Scientist: The target is an HTH tetR-type domain-containing protein, with this sequence: MRYSQDHKAQTHQRIIKEASARFRRDGIGATGLQPLMKALGLTHGGFYSHFKSKDELVEKALQAAGDQVDVVCAELFAQEHPLETFIDAYLSEWHQTSPDEGCPLPTMSSELGLRGQPSPTSDGVLYARLEQIQGTLQGENAADQSVFIMSALVGALLLSRSVESPKLAQRILDVTREFLKRPRD

The starting minibinder is: VDDDVDISEDEVREMFEEALAASGAEFSEREARRREWRFIRRVRRRRAKRRLRKLVARDEAAGLTAGIGWLRAVADSTSPDDADALEV

Everything said here about binding, structures and outcomes alike, is computed rather than measured.

The first variant swaps binder Trp70, in helix 3, for isoleucine. What does W70I do?

Colleague: Trp70 nestles among target Val72, Ala89, Tyr90, Trp94, His95, Gly102 and Cys103, and hydrogen-bonds to the Glu101 backbone. The swap is predicted to be severely damaging, so the start remains the running best. No reliable binding arrangement emerges, probably because isoleucine neither fills this pocket nor offers that bond.

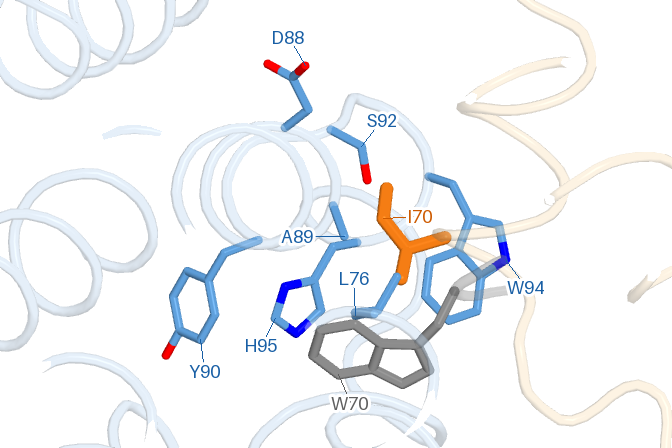
W70I is overlaid on the earlier pose near target Tyr90, Trp94 and His95, with the old side chain gray, the new one orange and target residues blue. These views use one predicted model apiece and draw its polar contacts as dashes; a bond that most other predictions lack is treated as absent in the text.

Scientist: What about D6P+L55V?

Colleague: Binder Asp6, in a loop, lies near the similarly charged target Glu80, and Leu55 in helix 2 rests against target Glu75. The pair outperforms the start in silico and becomes the running best. Pro6 only grazes Glu80, while Val55 keeps the Glu75 contact. Relief of charge repulsion is plausible, but neither swap is tested alone.

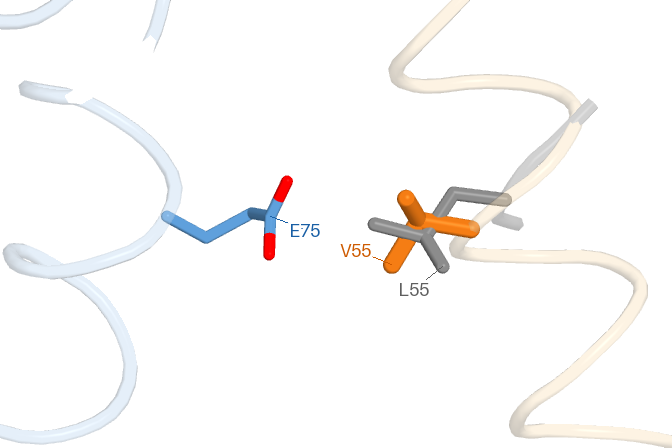
L55V is shown beside target Glu75.

Scientist: And I7E, next door in the binder's loop?

Colleague: The Ile7 backbone hydrogen-bonds to target Glu80. This variant underperforms the running best in silico. Glu7 makes no lasting target contact, binder Glu9 comes close to Glu80, and binder Trp37 loses target Pro183. Extra negative charge may unsettle a loop facing an acidic surface.

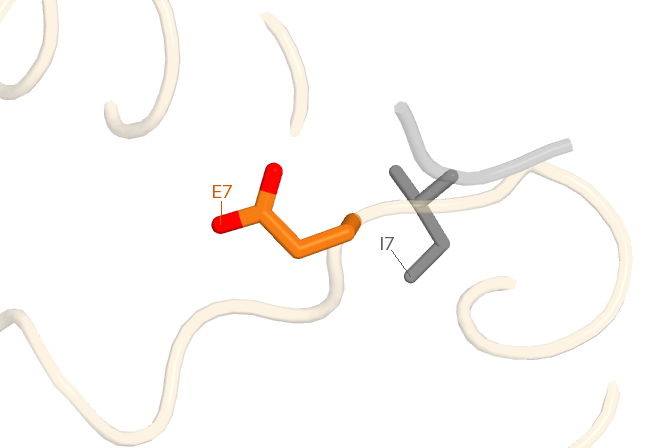
I7E is shown with the old binder overlaid on the new pose and no target residue near enough to draw.

Scientist: How does R41N fare in helix 2?

Colleague: Binder Arg41 lies against target Glu84 and forms a salt bridge with it, but is also near the positive Lys181. The swap is predicted to be tolerated, with no real gain, and is not kept. Asn41 instead touches and hydrogen-bonds to target His81, so the gains and losses may cancel.

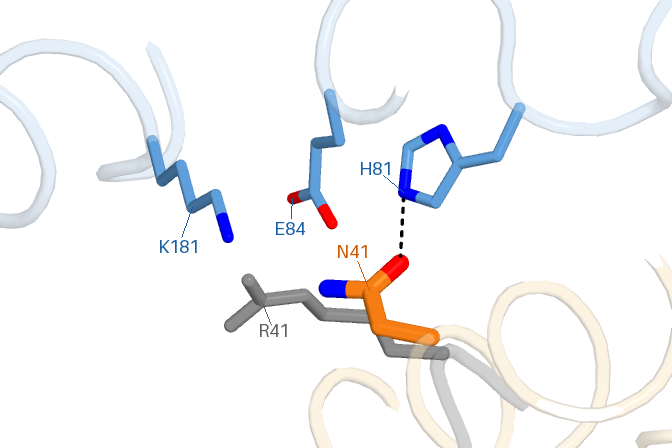
R41N appears with target His81, Glu84 and Lys181.

Scientist: Farther along that helix, what does R51H do?

Colleague: In the running best, Arg51 hydrogen-bonds to target Gln79. The computed outcome is essentially unchanged, and arginine stays. His51 only brushes Gln79, suggesting that the bond contributes little.

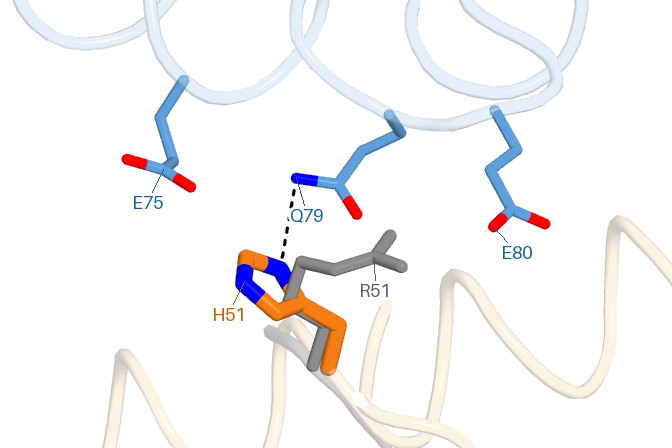
R51H is drawn with target Glu75, Gln79 and Glu80.

Scientist: What happens with W70F+V74L in helix 3?

Colleague: Binder Trp70 occupies its pocket, while Val74 sits against target Thr85, Asp88 and Ala89. The pair underperforms badly in silico, with no dependable placement on the target. Phenylalanine is smaller than tryptophan and lacks its ring NH, and leucine may crowd its neighbors, but their effects cannot be separated.

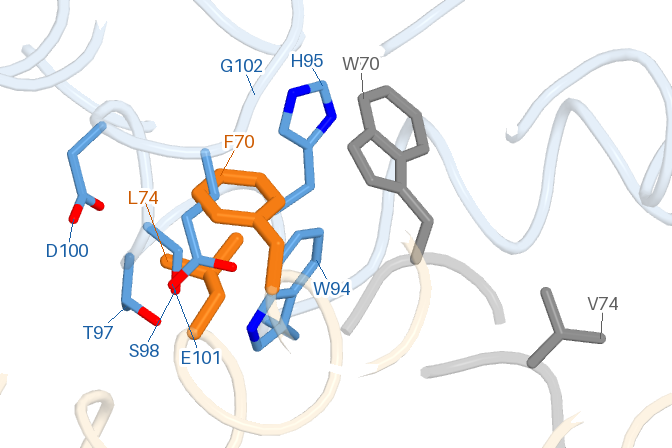
W70F+V74L is overlaid on the earlier pose near target Trp94, His95 and Glu101.

Scientist: And W37F+W70M?

Colleague: Binder Trp37, in helix 2, touches target Pro183, and Trp70 has the same pocket contacts. This combination is predicted to be highly damaging and leaves the binding geometry uncertain. Flexible methionine is probably a poor substitute for a broad, rigid ring, though Phe37 may share the blame.

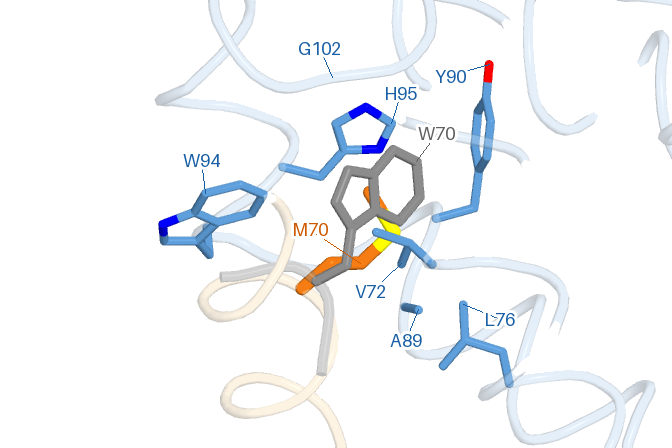
W70M is shown among target Val72, Tyr90, Trp94 and His95.

Scientist: What does G69W do, also in helix 3?

Colleague: Binder Gly69 makes only glancing contact with target Trp94. The variant falls far below the running best in silico, and no trustworthy complex emerges. There may be no room for a second large ring at the pocket's rim.

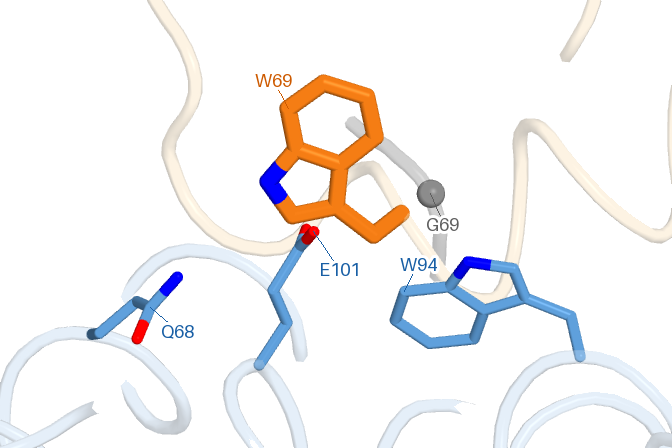
G69W is overlaid on the earlier pose beside target Gln68, Trp94 and Glu101.

Scientist: Back in helix 2, how about R44Y?

Colleague: Binder Arg44 leans on target His81. The swap is predicted to be advantageous and joins the running best. Tyr44 lies against both Glu80 and His81, and binder Glu9 gains a hydrogen bond to His81. A flat ring probably covers this target loop better than a flexible arginine does.

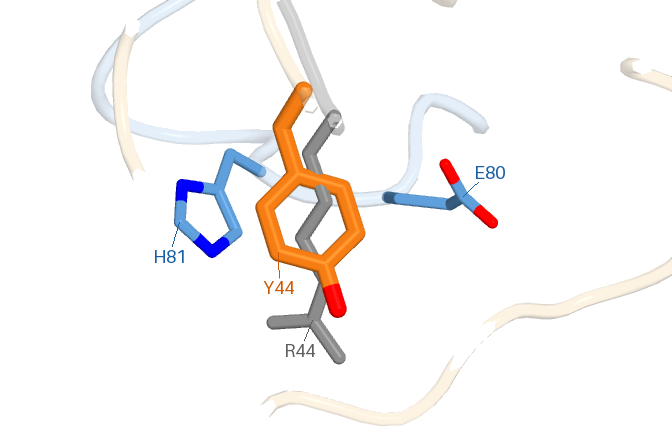
R44Y appears beside target Glu80 and His81.

Scientist: What does R51K do on that background?

Colleague: Binder Arg51 now rests on target Glu80 and forms a salt bridge with it. Lysine is predicted to be tolerated, without benefit, so Arg51 remains. Lys51 preserves the bridge, while binder Asp81 comes near the likewise negative target Asp88. Together with the histidine result, this suggests a permissive position.

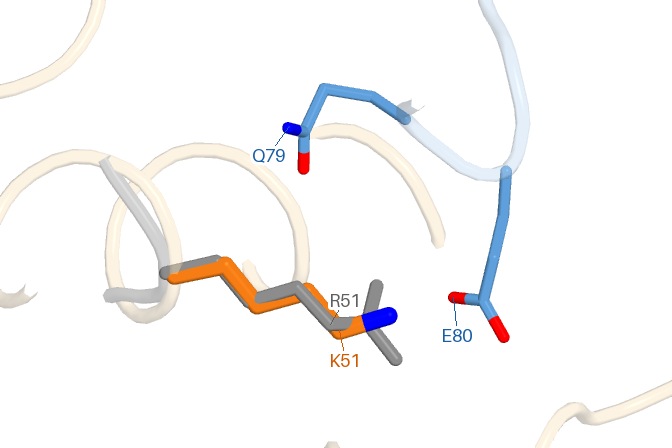
R51K is drawn with target Gln79 and Glu80.

Scientist: And R41K+R47H, both in helix 2?

Colleague: Here binder Arg41 touches target Glu84 and pairs with Glu178, while binder Arg47 lies against target Glu80 in a salt bridge. The variant underperforms in silico and is dropped. Lys41 meets target His81 and bridges to Glu84, and His47 still touches Glu80, now with a hydrogen bond. Binder Glu9 loses its bond to His81, and binder Asp81 its bridge to target Lys181. Losing the charge at position 47 could matter, but either swap may be responsible.

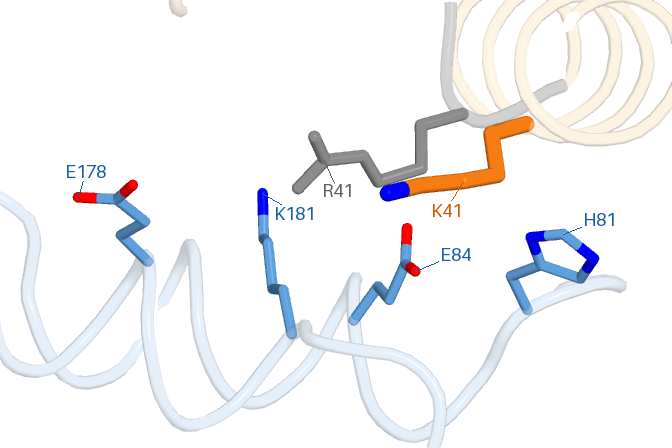
R41K is shown with target His81, Glu84, Glu178 and Lys181.

Scientist: What comes of W70T?

Colleague: Binder Trp70 now reaches target Val69 as well as its other pocket partners. The swap is predicted to be very damaging, and the binder has no convincing position on the target. Small, polar threonine would presumably leave most of the pocket empty.

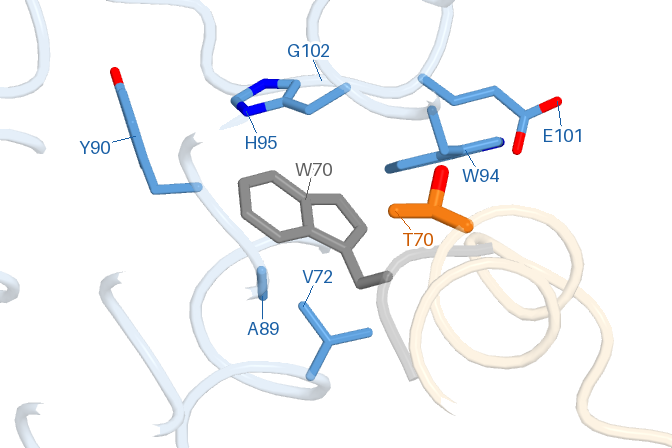
W70T is overlaid on the earlier pose among target Val72, Tyr90 and Trp94.

Scientist: How does W37R+Y44W compare?

Colleague: Binder Trp37 contacts target Pro183, and Tyr44 covers target Glu80 and His81. The pair comes out about level in silico and is not carried forward. Both new side chains keep those partners. Binder Arg41 gains a bridge to target Glu84, while binder Glu9 and Val74 lose target His81 and Asp88, respectively. Position 44 seems to accept another aromatic ring, although the swaps could offset each other.

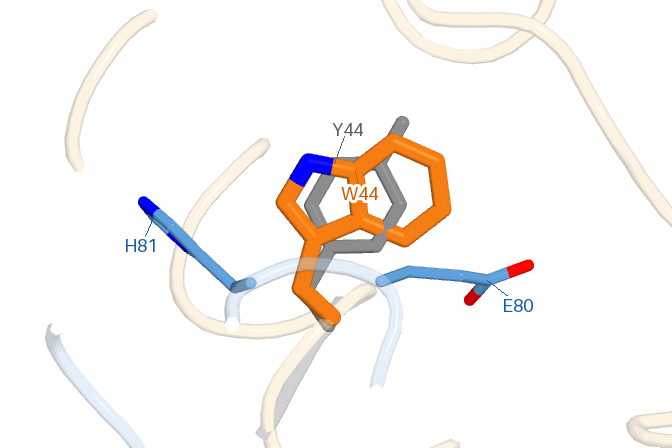
Y44W appears next to target Glu80 and His81.

Scientist: What does R41N do with Tyr44 in place?

Colleague: Binder Arg41 starts out against target Glu84, bridged to Glu178. This time the variant outperforms the running best in silico and replaces it. Asn41 only skims target His81, Glu84 and Lys181, while binder Trp37 gains contact with target Arg182. A shorter side chain may let its neighbors settle. Since the same swap is neutral on the Arg44 background, the benefit appears to depend on context.

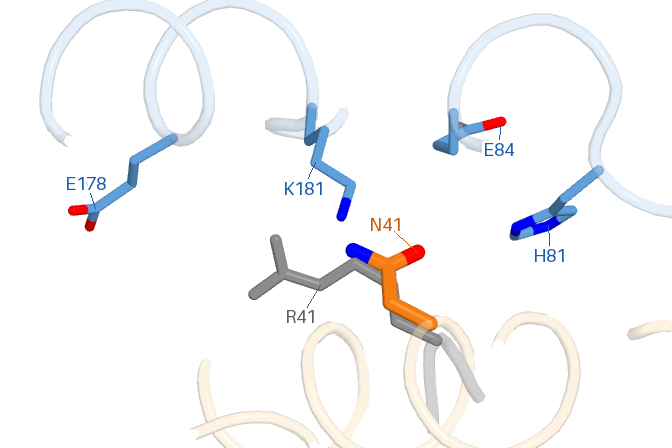
R41N is drawn among target His81, Glu84, Glu178 and Lys181.

Scientist: And A48H, in helix 2?

Colleague: Binder Ala48 sits against target Gln79. Histidine is predicted to be severely damaging, with no credible docked arrangement. The helix probably passes too close to the target loop for a ring to fit where the methyl group does.

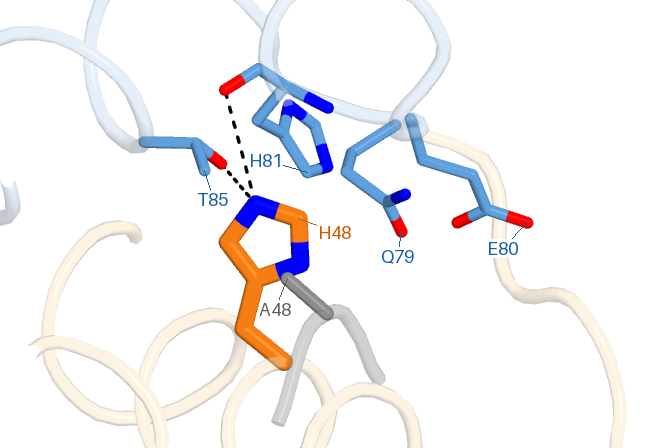
A48H is shown near target Gln79, Glu80 and His81.

Scientist: What about W70Y?

Colleague: Binder Trp70 still fills the pocket and bonds to the target Glu101 backbone. The variant underperforms by a wide margin in silico. Tyr70 does sit among target Val72, Ala89, Trp94, His95 and Gly102, hydrogen-bonding to His95, and binder Leu71 gains contact with Val72. However, the contacts with target Val69, Tyr90 and Cys103 disappear, as does the Glu101 bond. An aromatic ring alone seems insufficient without tryptophan's shape and the placement of its NH.

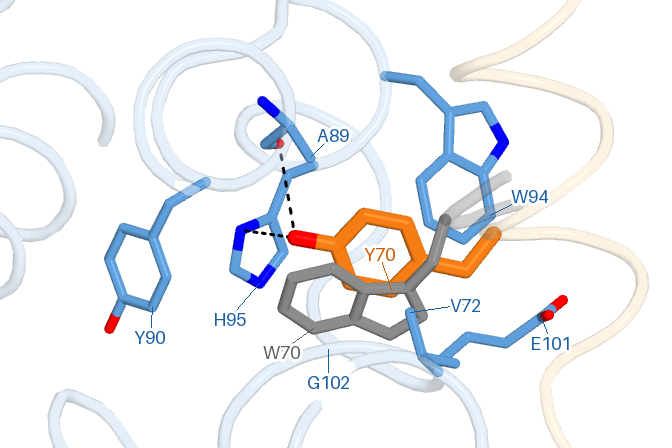
W70Y appears among target Val72, Trp94, His95 and Glu101.

Scientist: How does W70V+L71V fare?

Colleague: Beside binder Trp70 in its pocket, Leu71 touches target Glu75 and Leu76. The pair is predicted to be strongly damaging, and no clear binding mode remains. Both valines offer less surface and suit a helix less well. The other swaps at position 70 suggest that losing tryptophan is enough, so the effect of Val71 is unknown.

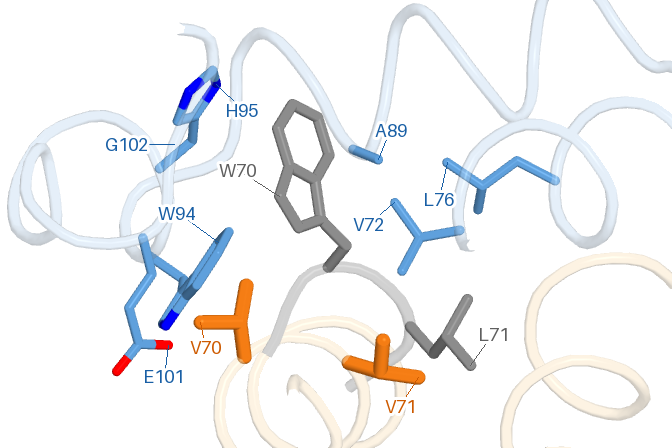
W70V+L71V is overlaid on the earlier pose near target Val72, Leu76 and Trp94.

Scientist: And G67S, in the loop before helix 3?

Colleague: Binder Gly67 lightly contacts target Gln68 and Val72. The swap underperforms in silico and is not kept. Ser67 presses on Val72, while binder Trp70 loses target Val69 and binder Val74 loses target Thr85. The added side chain may nudge helix 3 out of its seat.

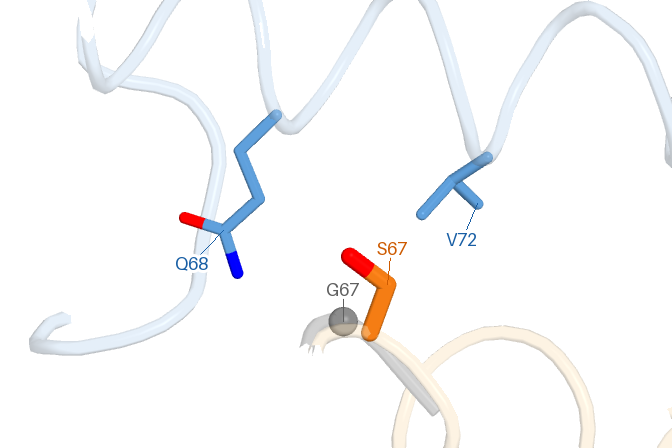
G67S is drawn beside target Gln68 and Val72.

Scientist: Which design is best overall?

Colleague: The one carrying D6P+R41N+R44Y+L55V, which far outperforms the start in silico and has a confidently predicted interface. Its sequence is: VDDDVPISEDEVREMFEEALAASGAEFSEREARRREWRFINRVYRRRAKRRLRKVVARDEAAGLTAGIGWLRAVADSTSPDDADALEV

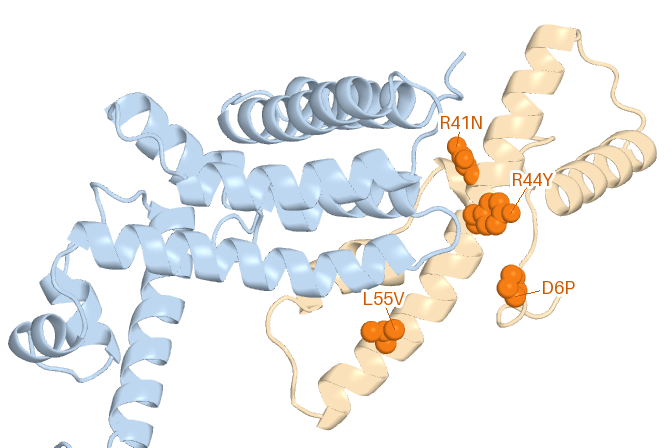
The whole final complex shows the target in pale blue and the binder in pale orange, with side chains that differ from the start as orange spheres.

Scientist: So what does this target want from a binder?

Colleague: Above all, the predictions favor tryptophan at binder position 70, filling the pocket around target Tyr90 and Trp94 and bonding to the Glu101 backbone. Nonpolar Leu71, Ala73 and Val74 flank it on the binder.

Along binder helix 2, they favor an aromatic ring at 44 over target Glu80 and His81 and, alongside Tyr44, a short asparagine at 41. Binder Arg47 and Arg51 pair with Glu80, though 51 accepts lysine or histidine. Binder Trp37 covers target Lys181 through Pro183 but may be replaceable.

The predictions argue against replacing Trp70, enlarging the binder's small Ala48, Gly67 or Gly69, or adding negative charge at binder position 7, near the target's acidic Glu80.